The target is a GNAT-family acetyltransferase from Iodobacter.

Target sequence: MNENTVHIVEAILADAQIIHKMQLESFKDLLGRYQDFELSPGAEPIDRFIARMTQANSTYFLIYFGTVLAGAIRIQKNIKEEVCRISPVFILPEYRNKGISQKVFEIIERKYKPRNGWQLDTILEEAGNCYLYEKLGYKKTGKIDFIKDGMHIVRYQKNA

Starting minibinder sequence: MEGETPEERAERRRMRREMLEVIQKILKAISKLKEENGGEGSEALDKIEKALIKMVLELQKED

All structures and binding effects here are computed rather than measured, and the predictions may be mistaken.

## Variant 1: E21F/L27H/K28L/Q60I

In the binder's first helix, E21 grazes target I12, L27 rests on target T54, and K28 lies against T54 while hydrogen bonding to the target backbone at Q55 and S58. In the second helix, Q60 bonds to the backbone of target L13 and leans on target Q17. Is the binder predicted to attach better after E21F/L27H/K28L/Q60I?

No, far less well, so the starting design stays. H27 adds a hydrogen bond to target T54, but F21 finds no steady partner and binder S31 leaves target Q55. L28 meets target A56, and I60 meets target Q17 and I46. Neither side chain can hydrogen bond, which may contribute, though no edit is tested alone.

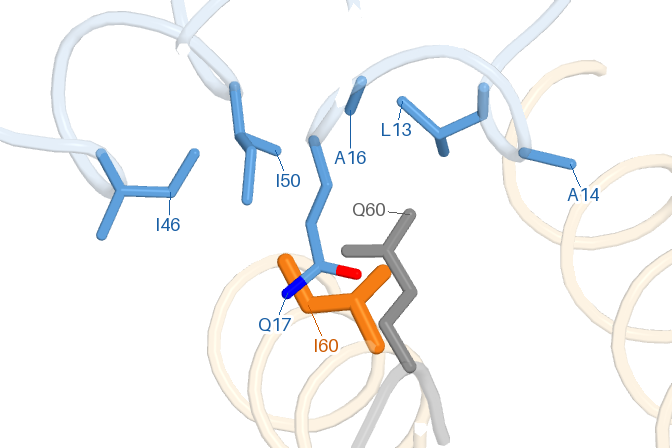
Q60I near target L13, Q17 and I46, with the old side chain gray, the new one orange and target residues blue. Here and below, any dashes link polar atoms that lie close in one sampled model; a bond that most other predictions lack is treated as absent in the text.

## Variant 2: Q60F

Binder Q60, with its bond to target L13 and its contact with target Q17, now changes alone. Does Q60F increase predicted binding, decrease it or leave it unchanged?

It increases it, and this becomes the best design so far. F60 gives up the hydrogen bond and lies against target A16 and Q17. Burying a broad, nonpolar ring against this target helix probably repays the loss.

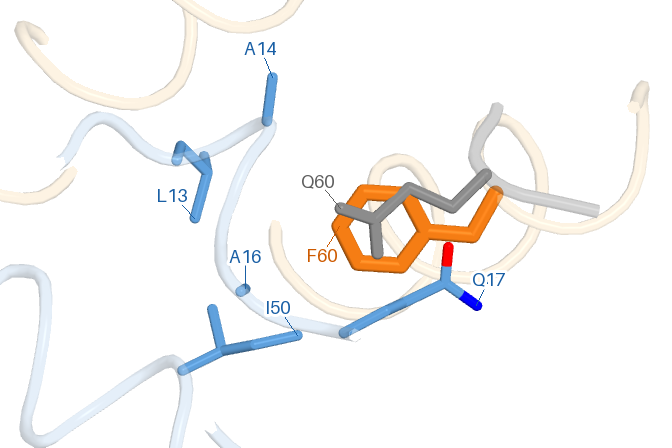
Q60F beside target L13, A16 and Q17.

## Variant 3: I53G

Binder I53, in the second helix, sits against target D47, I50 and A51. If we swap in I53G, is the binder expected to hold on any differently?

Yes, its predicted hold weakens, and the edit is dropped. G53 has no steady contact, and binder K28 loses its bond to target Q55. New contacts from binder E21 to target I12 and from binder F60 to target I50 do not compensate. Glycine likely leaves a gap and loosens the helix.

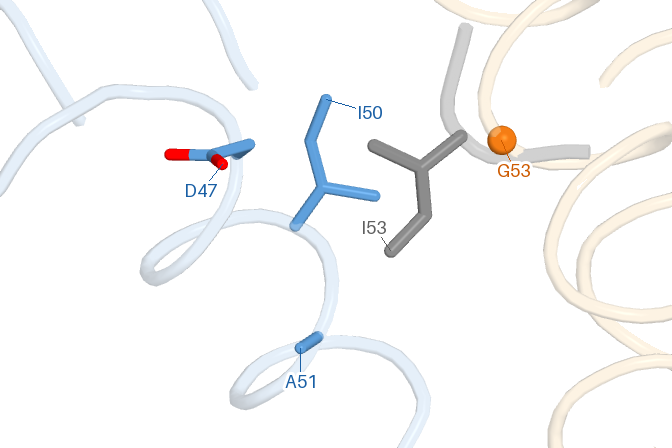
I53G facing target D47, I50 and A51.

## Variant 4: E35A

Binder E35, late in the first helix, hydrogen bonds to target N57. Is predicted binding preserved, improved or reduced following E35A?

It is preserved, and the best design so far stands. A35 makes no lasting contact. The lost bond probably adds little, since water can readily replace a partner at the edge of an interface.

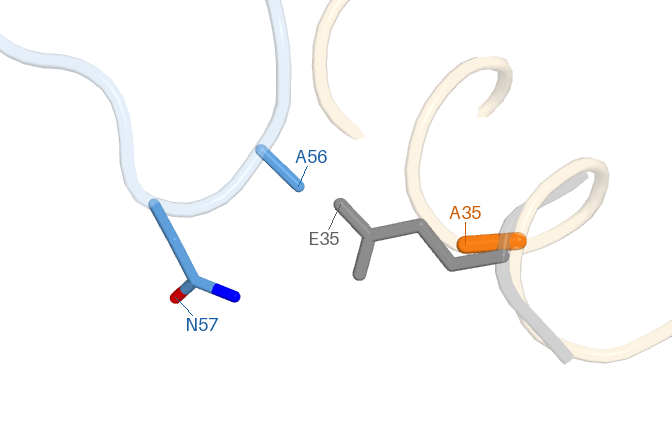
E35A near target A56 and N57.

## Variant 5: K32R

Binder K32, in the first helix, only brushes target A56. Does the modelled binder attach better after K32R?

No, about as before, so K32 stays. R32 keeps the positive charge and settles against target A56, but that small patch seems to offer little.

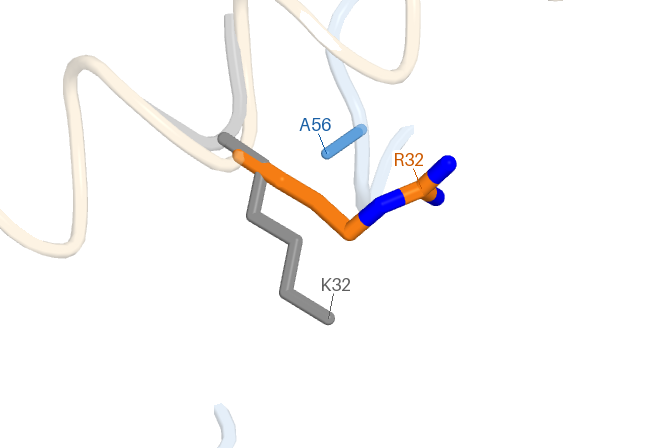
K32R next to target A56.

## Variant 6: R17Y/S31E/F60L

In the binder's first helix, R17 rests on target I12, while S31 nestles against target Q55 and A56 and bonds to the A56 backbone. Binder F60 covers target A16 and Q17. Is computed binding increased, decreased or unchanged by R17Y/S31E/F60L?

It is greatly decreased, and the edits are discarded. Y17 moves to target A14, and L60 keeps only target Q17. E31 merely skims the target from T54 to A56, and binder K28 loses its bond to target Q55. Glutamate may be too long for the serine's place, though the other edits could also contribute.

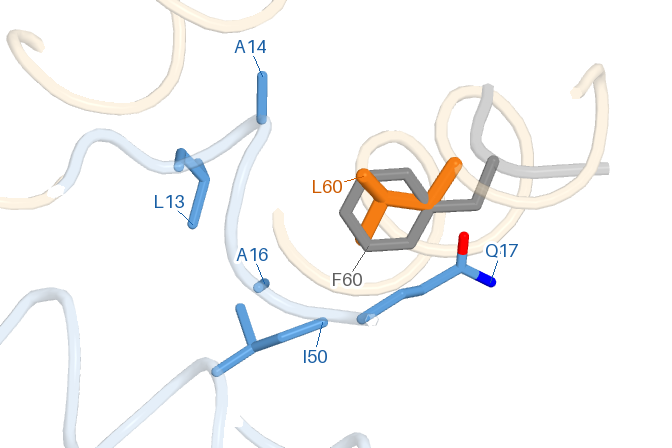
F60L near target A16 and Q17.

## Variant 7: R17W/V56L/F60S

Binder R17 touches target I12, binder V56 in the second helix meets target L13 and I50, and binder F60 lies on target A16 and Q17. With R17W/V56L/F60S, does the predicted hold differ?

Yes, it is far weaker, and the best design so far stands. No reliable bound arrangement emerges, so contacts cannot explain the result. Losing the ring at 60 and adding bulk at 17 and 56 are both possible causes.

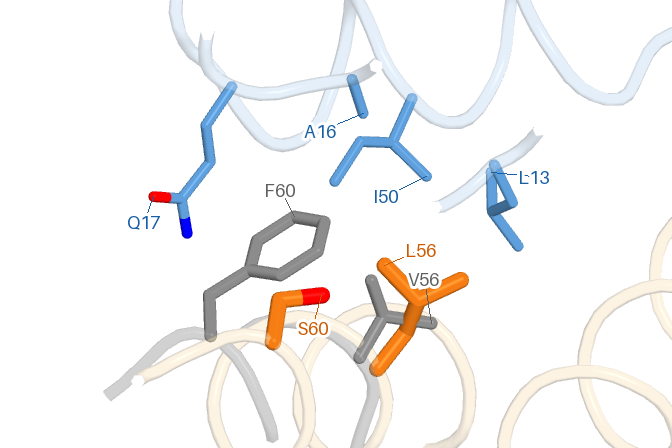
V56L and F60S with target L13, A16, Q17 and I50.

## Variant 8: R17H/E21L/V56A/F60H

Binder R17 rests on target I12, which binder E21 just reaches. Binder V56 meets target L13 and I50, and binder F60 covers target A16 and Q17. Should we expect binding to be preserved, improved or reduced following R17H/E21L/V56A/F60H?

It is predicted to be reduced, so none of these edits is kept. Binder L21 and I23 gain contact with target I12 and L13 respectively, but H17 and A56 only graze the target. H60 bonds to the target L13 backbone and touches target Q17, much as glutamine did. Thinner nonpolar packing along the second helix may be the cost.

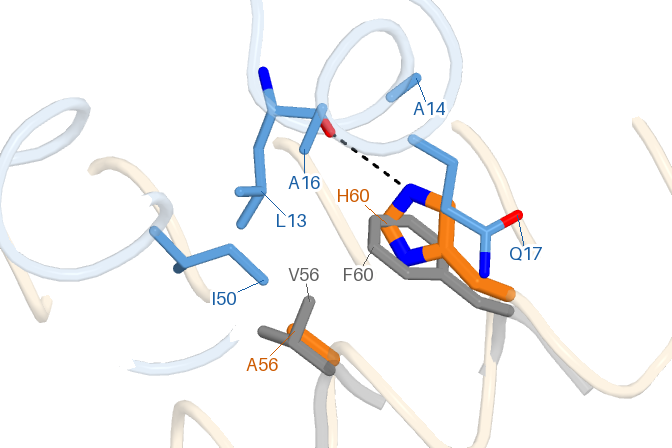
F60H and V56A near target L13, Q17 and I50.

## Variant 9: L27F/L57Y/F60W

Binder L27 lies on target T54, binder L57 in the second helix on target I46 and I50, and binder F60 on target A16 and Q17. Is attachment predicted to be better after L27F/L57Y/F60W?

No, it is far worse, and the variant is set aside. F27 extends to target L13 and I50, W60 extends to target I46 and I50, and binder E21 and I23 gain contacts. Yet Y57 loses target I50, binder I53 loses target A51, and binder V56 loses target L13. The larger rings may crowd out side chains that already fit.

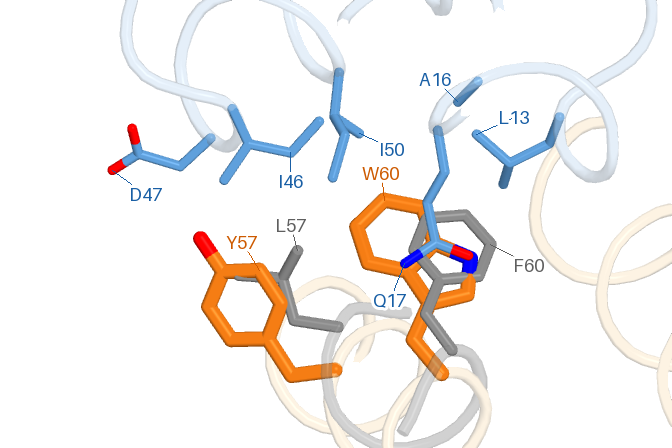
F60W and L57Y among target A16, Q17, I46 and I50.

## Variant 10: I23F/K32Q/F60Q

In the first helix, binder I23 brushes target L13 and binder K32 brushes target A56. Binder F60 sits on target A16 and Q17. Does I23F/K32Q/F60Q raise predicted binding, lower it or leave it unchanged?

It lowers it, and nothing is carried forward. F23 still hardly reaches the target, while Q32 meets target A56 and binder L57 adds target D47. Q60 regains its bond to target L13 but leaves target A16. This reversal is the likeliest cause, since Q60F helped on its own.

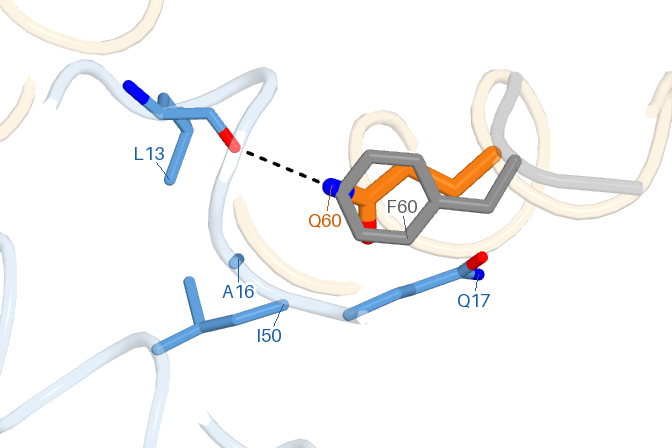
F60Q beside target L13, A16 and Q17.

## Variant 11: Q24E/K28R/A29G/E35Q

Along the binder's first helix, Q24 touches target L13 and bonds to its backbone. Binder K28 lies on target T54 and bonds to the target backbone at Q55 and S58. Binder A29 has no steady contact, and binder E35 bonds to target N57. If we swap in Q24E/K28R/A29G/E35Q, does the modelled binder hold on differently?

Yes, it is predicted to hold on better and becomes the best design so far. E24 keeps the glutamine's contacts, G29 stays clear, and Q35 only skims target A56 and N57. R28 keeps the lysine's contacts and adds a bond to the target M53 backbone. Arginine's branched tip suits a cluster of backbone carbonyls, a plausible source of the gain, though no variant isolates it.

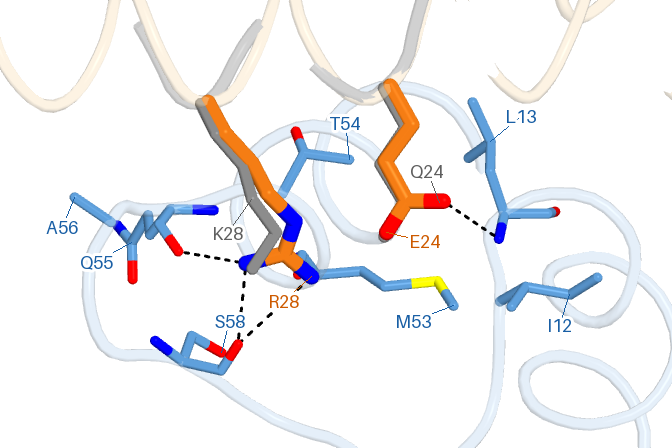
K28R and Q24E with target L13, M53, T54, Q55 and S58.

## Variant 12: V56T

Binder V56 sits against target L13 and I50. Is computed binding preserved, improved or reduced following V56T?

It is preserved, so the best design so far keeps its valine. T56 touches the same target residues, and binder I23 now meets target L13. Threonine has nearly valine's shape, which probably explains the tolerance.

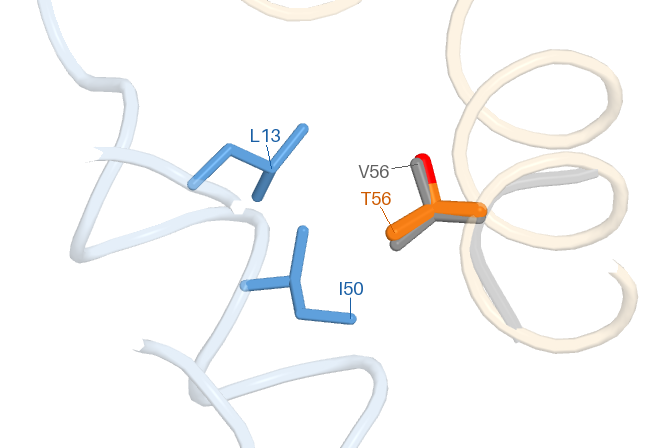
V56T against target L13 and I50.

## Variant 13: K50S

Binder K50, in the second helix, has no steady contact with the target. Is the binder expected to attach better after K50S?

No, about as before, and the edit is not kept. S50 also stays clear of the target, which likely explains the indifference. Binder Q35 gains a bond to the target A56 backbone without evident benefit.

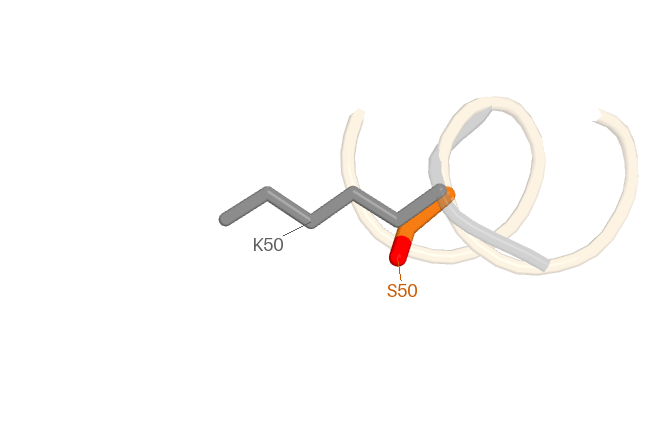
K50S, with no target residue close enough to be drawn.

## Variant 14: G41F

Binder G41 lies in the loop between the helices and makes no lasting target contact. Is predicted binding increased, decreased or unchanged by G41F?

It is essentially unchanged, and G41 stays. F41 finds no partner either, and a ring presumably needs a surface to cover before it can help.

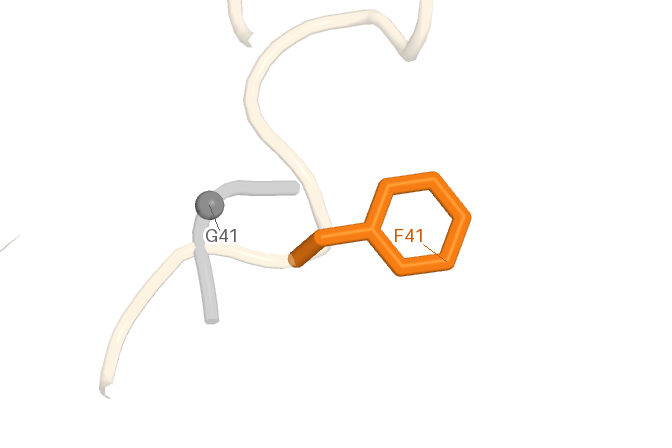
G41F, with no target residue within drawing distance.

## Variant 15: E24L/R28T/E49Y/I53N

Binder E24 bonds to the target L13 backbone, and binder R28 to the target backbone at M53, Q55 and S58. In the second helix, binder E49 grazes target A51, and binder I53 rests on target D47, I50 and A51. With E24L/R28T/E49Y/I53N, does the predicted hold change?

Yes, it weakens sharply, and the edits are dropped. The binder has no dependable placement, so new contacts are unknown. Leucine cannot make the bond at 24, threonine is probably too short at 28, and asparagine makes 53 polar, but their effects cannot be separated.

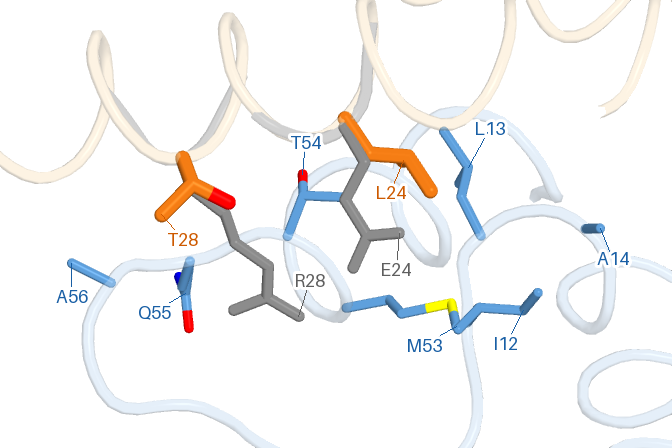
E24L and R28T, overlaid on the earlier design's pose, near target L13, M53, T54 and Q55.

## Variant 16: E49N/L57M/F60Y

Binder E49 just reaches target A51, binder L57 lies on target I46 and I50, and binder F60 on target A16 and Q17. Is modelled binding preserved, improved or reduced following E49N/L57M/F60Y?

It is reduced, and the best design so far stands. N49 has no steady contact. Y60 bonds to the target L13 backbone and touches target Q17 and I50, but leaves target A16. Binder M57 and I53 both lose target I50, suggesting that the second helix sits less snugly.

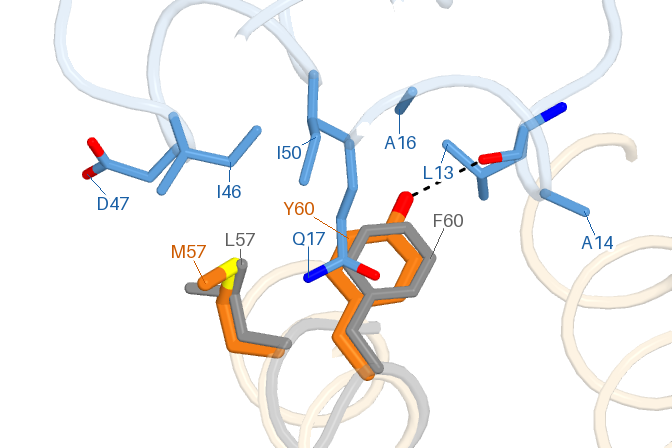
F60Y and L57M near target L13, Q17, I46 and I50.

## Variant 17: R16I/E18K/V56T

Binder R16 and E18, in the first helix, have no steady target contact, while binder V56 meets target L13 and I50. Is the binder predicted to attach better after R16I/E18K/V56T?

Yes, and this becomes the best design so far. I16 and K18 remain clear of the target, T56 keeps only target L13, and binder I23 gains that residue too. The contacts do not explain the improvement. V56T alone made little difference, so the other edits may act indirectly, perhaps through the binder's fold or charge.

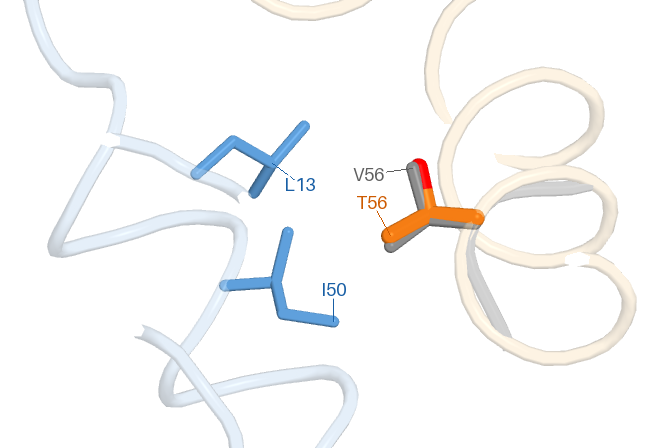
V56T near target L13 and I50.

## Variant 18: E49M

Binder E49 lightly touches target A51. Does E49M increase computed binding, decrease it or leave it unchanged?

It leaves it about the same, so E49 stays. M49 makes no steady contact, and the position appears too peripheral to matter much.

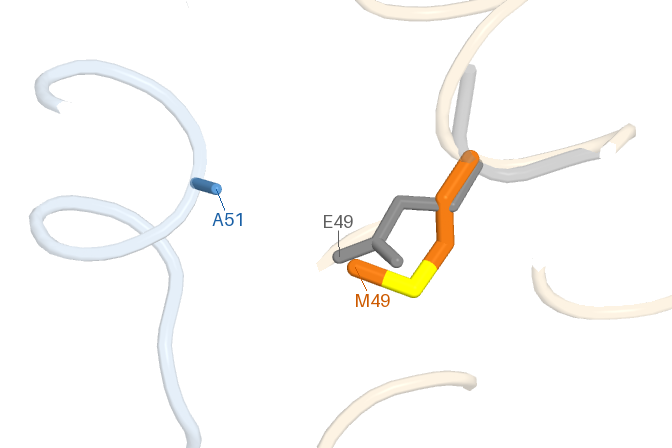
E49M near target A51.

## What this target wants

The best design overall is variant 17, which carries R16I/E18K/Q24E/K28R/A29G/E35Q/V56T/Q60F. It is predicted to bind far better than the starting design, with a confidently modelled interface.

Final sequence: MEGETPEERAERRRMIRKMLEVIEKILRGISKLKQENGGEGSEALDKIEKALIKMTLELFKED

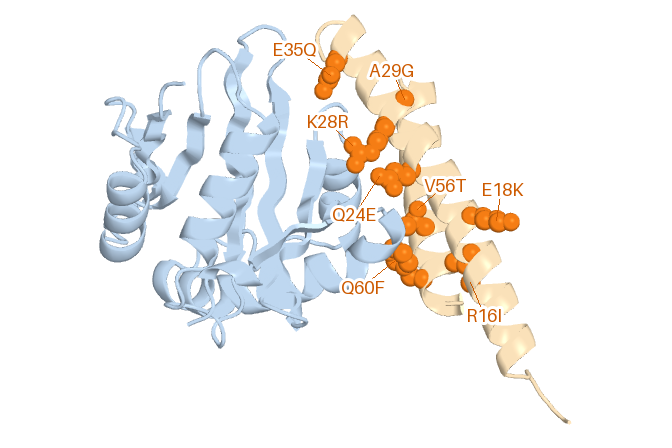
The final complex, with the target pale blue, the binder pale orange and side chains that differ from the start as orange spheres.

The predictions favor a second binder helix that lays mostly nonpolar side chains against the target's helices. Phenylalanine at binder position 60, over target A16 and Q17, is the only edit that improves predicted binding alone. Binder I53 supplies bulk against target D47, I50 and A51, and binder L57 covers target I46 and I50. Position 56 accepts valine or threonine beside target L13.

On the binder's first helix, the predictions favor nonpolar packing combined with hydrogen bonds to the target's backbone. Binder L20 and I23 lie on target L13, and binder L27 on target T54. Glutamate or glutamine at 24 bonds to target L13, arginine at 28 reaches target M53, Q55 and S58, and a small serine at 31 fits against target A56.

The predictions argue against glycine at binder position 53 and, less certainly because those edits came in groups, against crowding 27, 57 and 60 with larger rings or removing the long hydrogen-bonding side chains at 24 and 28. The single edits tried at binder positions 32, 35, 41, 49 and 50 make little predicted difference.